Side-chain substitutions in a nanobody against a protein-tyrosine phosphatase

The target is a protein-tyrosine phosphatase from Micrococcales.

Target sequence: MSFRSGDRFTLLTVCTGNICRSPAAERLFAAAFTMEQITVASAGTHAMVGSPISPPMAALLDDVGAPTGGFSARLLTEDQIDGADVVLAMTREHRSFVVGMVPAAVKRTFTLREFARLTTRVSSAELDEAAGPDAGAARRLGALVPRAARHRAPVQPELDDVVDPYQRAEQVYEKSFGQILPAVRTIARAALRM

Starting nanobody, numbered sequentially rather than by an antibody scheme: QVQLVESGGGLVQPGGSLRLSCAASGFILSEATMNWVRQPPGKGLEWVSDIWPGSGVKTYVDSVEGRFTIIRDNDKKMVYLQMTSLKTEDTAVYYCAKDGNWLNFDSLSHEGQGTQVTVSS

The predicted pose of the binder on its target:
């Protein structure tokens, strides 16, 4: 069990620049978990350190009411990975990068879309049994991670990867966001007993 | 008052296609989030797809991604669900629904009778 003591849970999202994909996932999770004992953060493998969320992605987050202010891109570190109870990478390459940095993280590192897909294989009853019927979202996420890991199976990369919108047309940003939002929704709803 | 009327369902074989329609009145369609939800036999409601105002972002539940397309026609006040490569597990009553938080479906309003889709050989 990789879940840390107490009720607080740390969720880390990872992409390349930390201005498009991982900030979008971070801010959607943060919005879902505002009242929970869950810390949500993001980082980039080759981050544009100090930069805000890219304006096209910020506009999409605004459309759904997720917060965009106060964001500053940061470089991914081993300490961040060590401190995370789950790492959600935007692509298979990002997942491999994380595991390459910290091999001990392999069982708690997934792609975002992979983790969302695996979450559907774990019932609410299973989470209630493992975390307790009155447990908050943080404890349910802690129970979810090892149970989701048991369902890992190979799929085509297109089912795991979130398209990179950086320096691309607005339609690519929309596609990227359309891959992120449903995945975040699936995970958050399971944690919140929705 | 808000009115949503679904149609276009029917009996279709696996691998087939259908296009569901939702006639919307009583609100400004272009300013609303519109959803398709479904109720499989003996089960609760399942969210299927949405289309957001403004950017027009479309999202889908994983099980229909790549097979279903949500379409909004503001001029005709219609929302569609274009379904292809249908599977037996897509059998359900389909409803369109107005609004909703991206996370919480409790605020969704589905007021129509729905339209039955049956996928069977």
């Amino acid at each position: 069990m990789s879940f840390r003591s107490g009720d607080r849970f740390t969720l880390l999202t990872v992409c390349t620049g930390n201005i498009c994909r991982s900030p979008a996932a971070e801010r959607l999770f943060a919005a879902a978990f505002t009242m929970e004992q869950i810390t949500v953060a993001s980082a980039g493998t080759h981050a544009m350190v100090g930069s805000p969320i890219s304006p096209p992605m910020a506009a999409l987050l605004d459309d759904v009411g997720a917060p965009t202010g106060g964001f500053s891109a940061r470089l991914l570190t081993e300490d961040q990975i060590d401190g995370a109870d789950v790492v959600l990478a935007m692509t298979r390459e990002h997942r491999s990068f994380v595991v390459g940095m910290v091999p001990a993280a392999v069982k708690r590192t997934f792609t975002l879309r992979e983790f969302a897909r695996l979450t559907t294989r774990v019932s609410s009853a299973e989470l209630d049994e493992a975390a307790g019927p009155d447990a908050g979202a943080a404890r349910r996420l802690g129970a979810l991670v090892p149970r989701a890991a048991r369902h890992r199976a190979p799929v085509q990369p297109e089912l795991d990867d979130v398209v990179d919108p950086y320096q691309r047309a607005e339609q690519v940003y929309e596609k990227s966001f359309g891959q992120i939002l449903p995945a975040v929704r699936t995970i958050a709803r399971a944690a919140l007993r929705m | 008052q808000v009115q949503l009327v679904e149609s276009g369902g029917g009996l279709v074989q696996p691998g087939g296609s259908l296009r569901l329609s939702c006639a919307a009145s009583g609100f400004i369609l272009s300013e609303a989030t519109m959803n398709w939800v479904r109720q499989p036999p003996g089960k609760g409601l399942e969210w299927v797809s949405d289309i957001w105002p403004g950017s027009g972002v479309k999202t889908y539940v994983d099980s229909v991604e790549g097979r279903f397309t949500i379409i909004r026609d503001n001029d005709k006040k219609m929302v569609y669900l274009q379904m292809t490569s249908l599977k037996t597990e897509d059998t359900a009553v389909y409803y369109c629904a107005k609004d909703g938080n991206w996370l919480n479906f409790d605020s969704l309003s589905h007021e129509g009778q729905g339209t039955q889709v049956t996928v069977s050989s």

All structures and binding effects described here are computed, and none has been measured.

The first variant, Ser55Ala/Leu103Ile/Phe105Ser, ranks far worse than the starting nanobody, which remains the baseline. In that baseline, binder Ser55 hydrogen-bonds to target Asp63, Leu103 rests on target Ala32 and Met194, and Phe105 lies against target Arg185 and Arg189. Alanine lacks the hydroxyl, and serine cannot cover arginine side chains as a ring does. Either loss could matter, but the variant has no reliable pose to inspect.

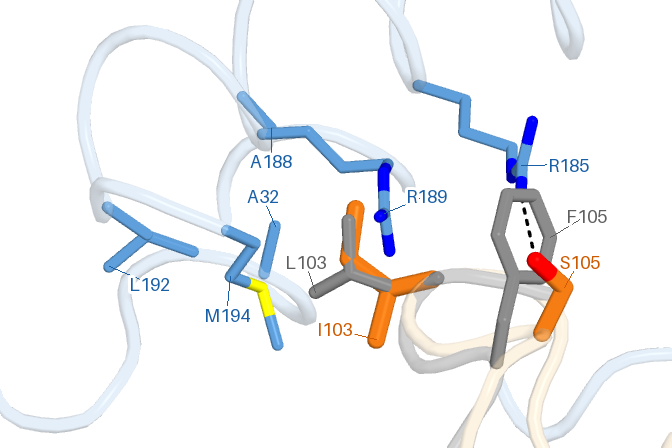
Leu103Ile and Phe105Ser, with old side chains in gray, new ones in orange and target residues, including Arg185, Arg189 and Met194, in blue. Only one of the repeated predictions is pictured each time, with dashes for its possible hydrogen bonds; the text follows the consensus of the predictions, so the two can differ.

Ser55Phe/Leu103Ile/Asn104Asp leaves predicted affinity about level. Binder Phe55 keeps the backbone hydrogen bond to target Asp63 and trades the side-chain bond for packing against Ala59, Leu60 and Glu170. Binder Ile103 and Asp104 both still touch target Met194. Since isoleucine is tolerated here, the previous loss more likely came from Ser55Ala or Phe105Ser. The baseline is unchanged.

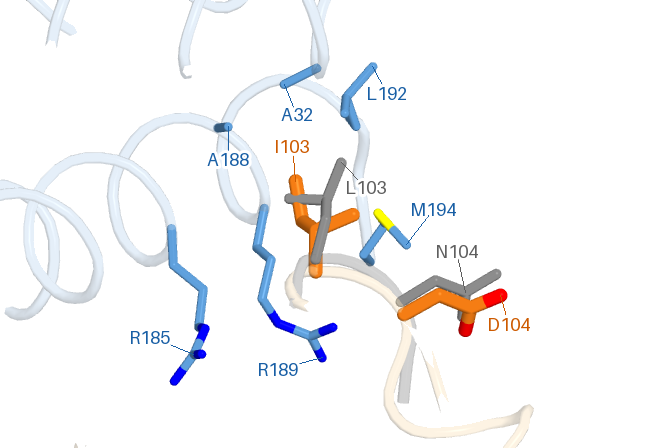
Leu103Ile and Asn104Asp near target Ala188, Arg189 and Met194.

Thr59Ser/Trp102Ser/Phe105His brings a large predicted loss. Binder Trp102 normally sits among target Leu28, Ala32, Val64, Leu181, Val184 and Arg185, a mostly hydrophobic site that serine is too small to fill. That is the likeliest cause, although the variant cannot be placed with confidence and the other two substitutions also alter packing residues.

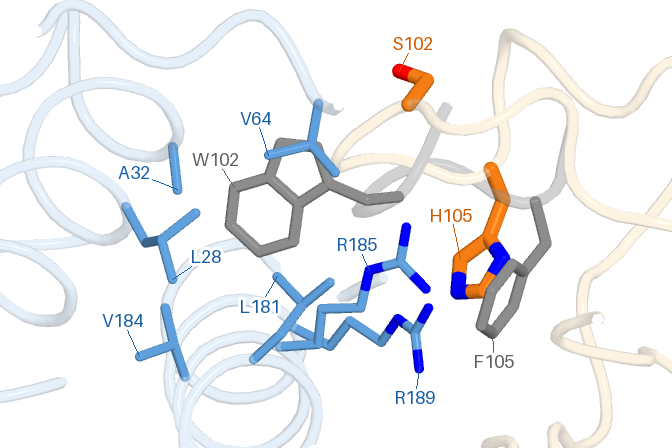
Trp102Ser and Phe105His with target Leu28, Val64, Leu181, Arg185 and Arg189.

With Asp50Asn/Ser55Glu, computed binding goes down. Binder Asp50 forms a salt bridge with target Arg185, which neutral asparagine cannot do, and glutamate at binder position 55 would bring a negative charge beside target Asp63. Both explanations are inferences from the baseline, as no dependable complex emerges.

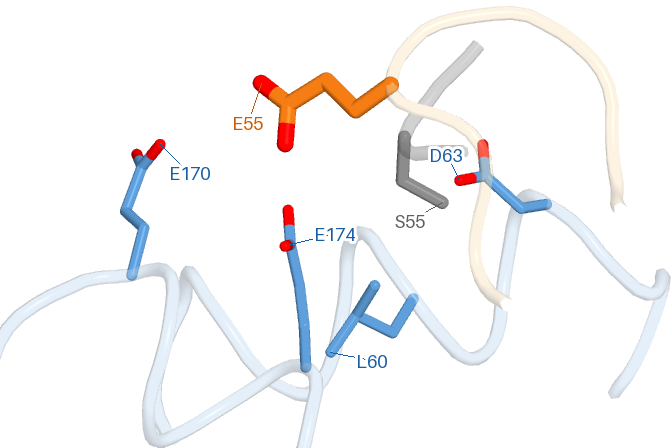
Ser55Glu laid onto the baseline pose, near target Asp63, Glu170 and Glu174.

The calculation disfavors Ser55Phe/Phe105Arg and leaves its placement uncertain. Phe55 was tolerated in an earlier combination, so suspicion falls on binder Arg105, which would put a positive charge where a neutral ring meets target Arg185 and Arg189.

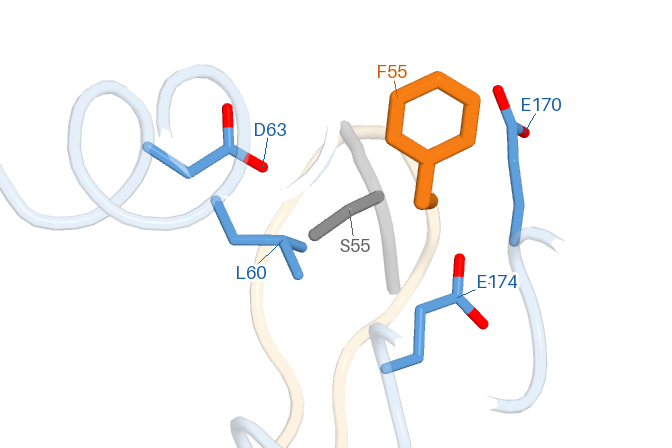
Ser55Phe superimposed on the baseline pose, beside target Leu60, Asp63 and Glu170.

Ile28Thr/Gly54Lys gives a large predicted gain and becomes the baseline. Binder Gly54 had no steady contact, whereas Lys54 packs against target Asp63 and makes a backbone hydrogen bond to it. A positive side chain plausibly suits this acidic spot, though no salt bridge appears. Elsewhere in the binder, Trp52 now reaches target Asp63 and Leu103 reaches target Arg185, while Thr59 leaves target Leu181. Position 28 has no lasting contact in either form, so Lys54 is the likelier contributor, but the two are not tested separately.

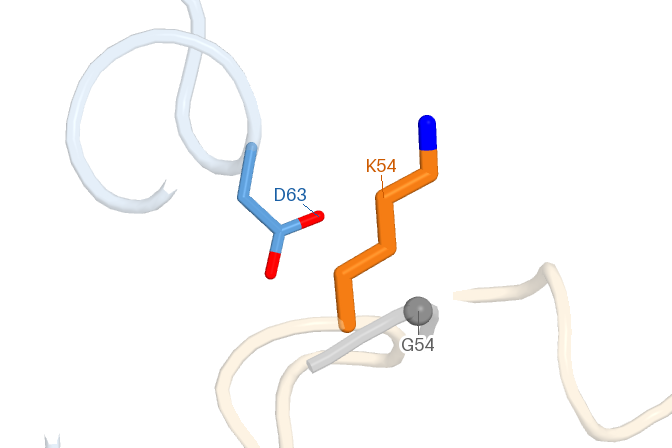
Gly54Lys beside target Asp63.

Predicted affinity is far lower for Thr59Glu/Phe105Trp. Binder Thr59 touches target Pro182 and Arg185 and hydrogen-bonds to the latter, while Glu59 offers only a salt bridge to that arginine. Binder Trp105 retains the partners of Phe105, and binder Asp106 gains a salt bridge to target Arg189. The contacts do not readily explain so large a drop, though lost packing or the cost of burying a charge may contribute.

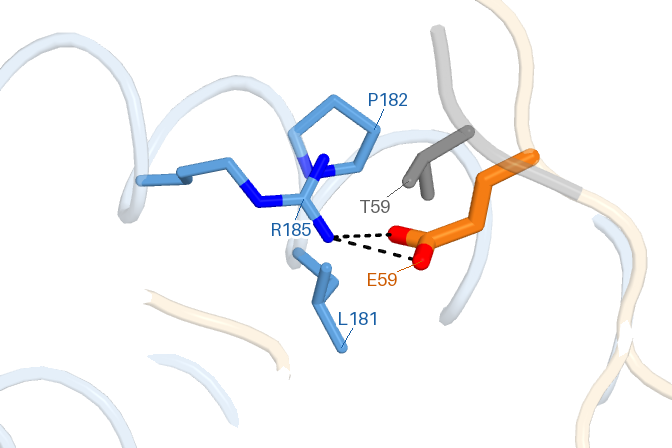
Thr59Glu with target Leu181, Pro182 and Arg185.

Ser55Asn/Thr59Phe is strongly disfavored by the calculation. Binder Asn55 loses the hydrogen bonds to target Asp63 and only grazes Glu174, while binder Phe59 lies on target Phe177 and Gly178 instead of Pro182 and Arg185. The nanobody shifts, perhaps to accommodate the ring, and its Lys54 stops packing against target Asp63. New salt bridges from binder Asp62 and Asp106 to target Arg113 and Arg189, respectively, evidently do not compensate.

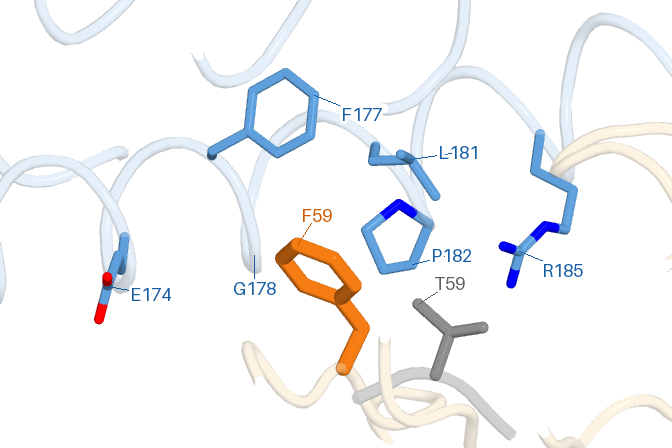
Thr59Phe near target Phe177, Gly178, Pro182 and Arg185.

Thr59Gln/Leu103Tyr ranks worse than the baseline. Binder Gln59 touches target Leu181 but gives up Pro182 and Arg185. Binder Tyr103 keeps its backbone hydrogen bond to target Arg189 and reaches Leu192, yet no longer packs against Arg185 or Arg189. Binder Phe105 also loses target Arg185, so poorer coverage of that arginine may be the shared problem.

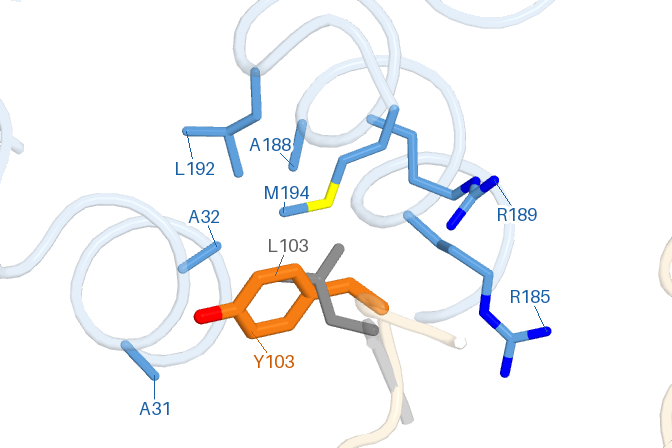
Leu103Tyr among target Ala32, Arg185, Arg189, Leu192 and Met194.

Computed binding goes up with Asn101Ser/Asp106Glu/Leu108Ala, and all three substitutions enter the baseline. None of the replaced residues contacted the target steadily. Binder Glu106, one methylene longer than aspartate, now forms a salt bridge with target Arg189, while Ser101 and Ala108 still lack steady contacts. The extra reach is a reasonable explanation, although it is not isolated. In addition, binder Ser55 gains packing against target Asp63, and binder Leu103 loses target Arg185.

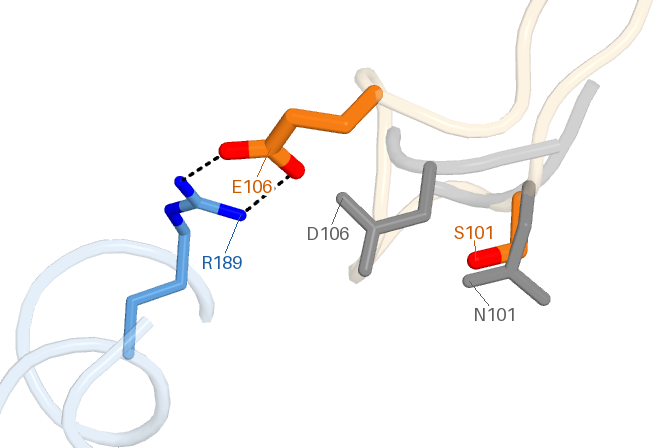
Asp106Glu and Asn101Ser with target Arg189.

For Ser55Gly/Val57Glu, the predicted loss is large. Glycine removes the binder hydroxyl that bonds to target Asp63. Binder Val57 lies against target Leu60, Glu174 and Phe177, where a glutamate would face both hydrophobic surface and a like charge. Without a trustworthy pose, these remain chemical expectations.

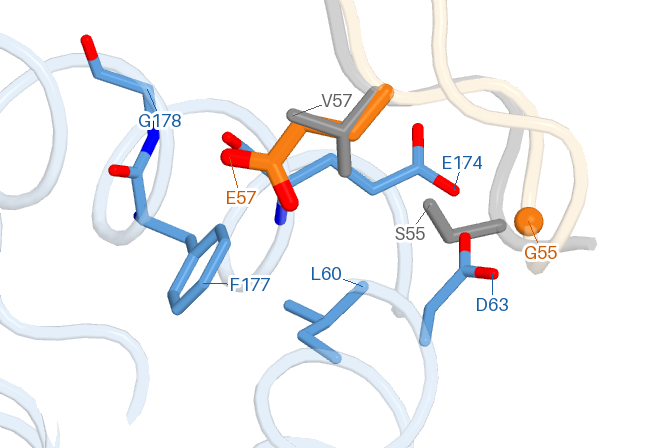
Val57Glu and Ser55Gly overlaid on the baseline pose, near target Leu60, Asp63, Glu174 and Phe177.

Thr59Val/Leu103Arg ranks far worse. Valine preserves the shape of binder Thr59, now against target Leu181 and Pro182, but lacks its hydroxyl. Arginine replaces a leucine that touches nonpolar target Ala32 and Met194, and it adds positive charge near the target's arginines. This seems the harsher change, but no convincing complex is available to settle it.

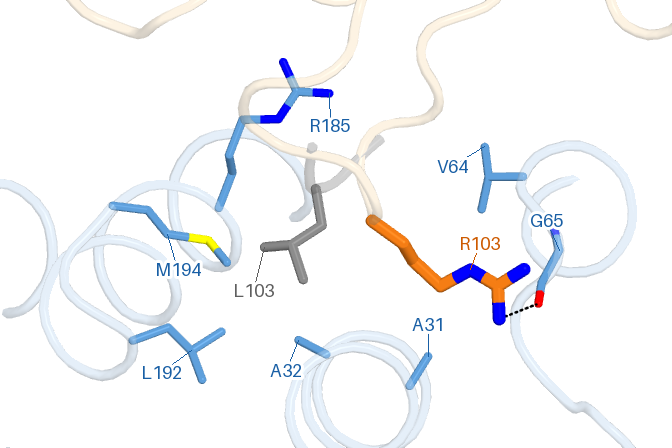
Leu103Arg near target Ala32, Arg185 and Met194.

Trp52Leu/Ser55Arg/Val57Asn sends computed binding sharply down. Binder Arg55 forms a salt bridge with target Asp63, but that aspartate loses the hydrogen bonds from binder Ser55 and Lys54 and the packing from Trp52. The smaller Leu52 touches only target Val64, and polar Asn57 loses target Phe177. A charge pair apparently cannot replace this close fit.

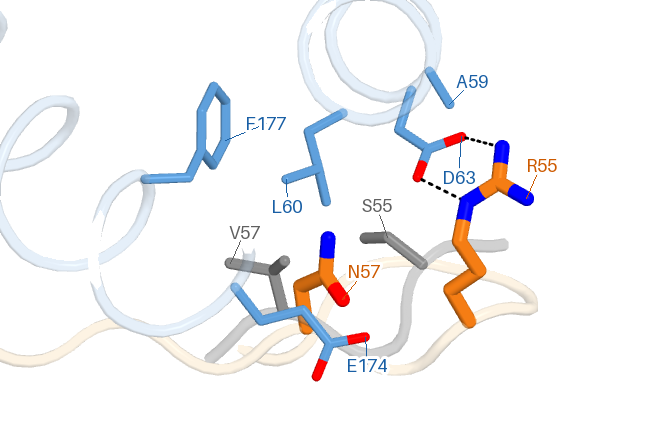
Val57Asn and Ser55Arg with target Leu60, Asp63, Glu174 and Phe177.

Val57His/Glu106Gln has much lower predicted affinity. Binder His57 keeps target Leu60 and Phe177 but loses Glu174, and binder Gln106 reduces the salt bridge with target Arg189 to a hydrogen bond. The result fits a role for the charge at 106, although histidine may also suit the valine's site poorly.

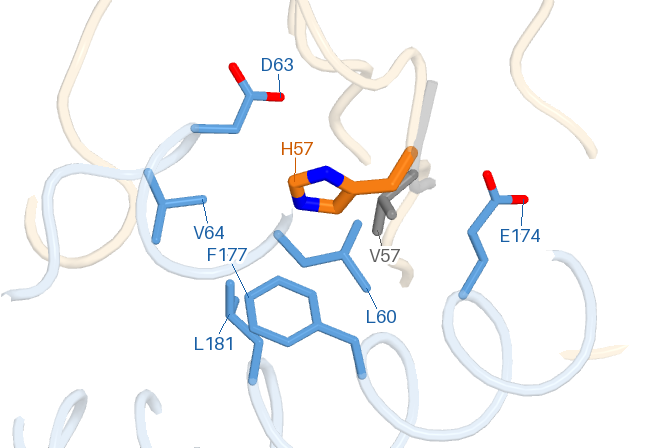
Val57His beside target Leu60, Glu174 and Phe177.

Val57Phe/Asn104Asp/Phe105Tyr ranks about even with the baseline and is not carried forward. Binder Phe57 keeps target Leu60 and Phe177, exchanging Glu174 for Gly178 and Leu181. Binder Asp104 still touches target Met194, and Tyr105 covers target Arg185 as well as Arg189. Keeping position 57 hydrophobic and position 105 aromatic may explain the tolerance.

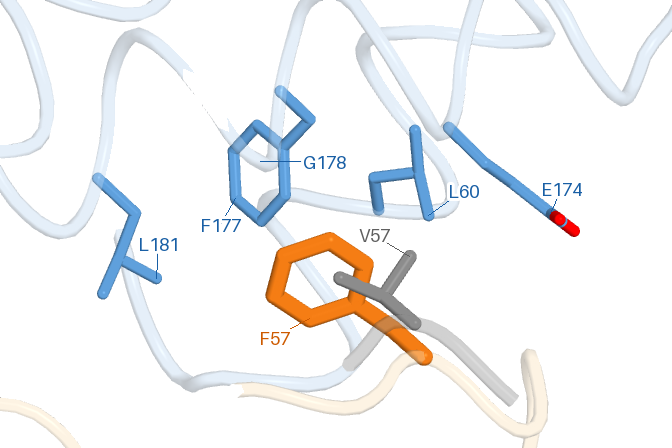
Val57Phe among target Leu60, Phe177, Gly178 and Leu181.

The best design overall carries Ile28Thr/Gly54Lys/Asn101Ser/Asp106Glu/Leu108Ala. It ranks far better than the start, and its interface is predicted with moderate confidence.

Final sequence: QVQLVESGGGLVQPGGSLRLSCAASGFTLSEATMNWVRQPPGKGLEWVSDIWPKSGVKTYVDSVEGRFTIIRDNDKKMVYLQMTSLKTEDTAVYYCAKDGSWLNFESASHEGQGTQVTVSS

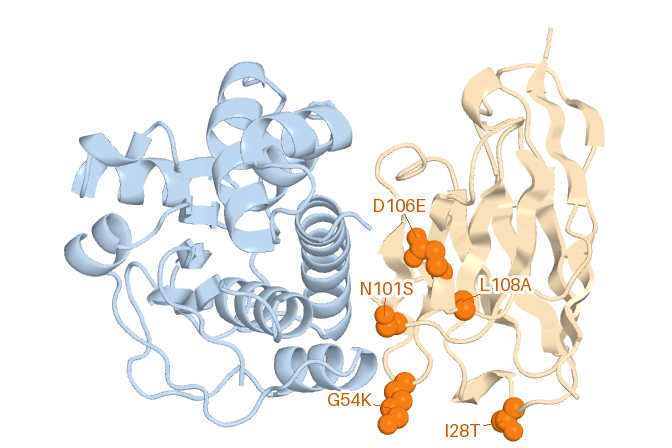
The whole final complex, with the target in pale blue, the binder in pale orange and side chains that differ from the start as orange spheres.

Against this target, the predictions favor a hydrophobic center with well-placed polar partners around it. The binder's Trp102 fills the site around target Leu28, Val64 and Leu181, supported by leucine or isoleucine at binder position 103, phenylalanine or tyrosine at 105, and valine or phenylalanine at 57. Target Asp63 is held by binder Trp52, Lys54 and Ser55. The target's arginines pair with acidic binder residues: Arg185 with Asp50, alongside packing from Trp47, Arg189 with Glu106, and Arg113 with Glu65. Threonine is the safest choice at binder position 59, since every variant replacing it ranks worse.

The calculation disfavors variants that shrink the binder's interface aromatics, neutralize Asp50 or Glu106, make position 57 polar, or put arginine at 103 or 105. It also disfavors those that gain a salt bridge while giving up packing and hydrogen bonds. Because the substitutions come in groups, each single-position preference is an inference.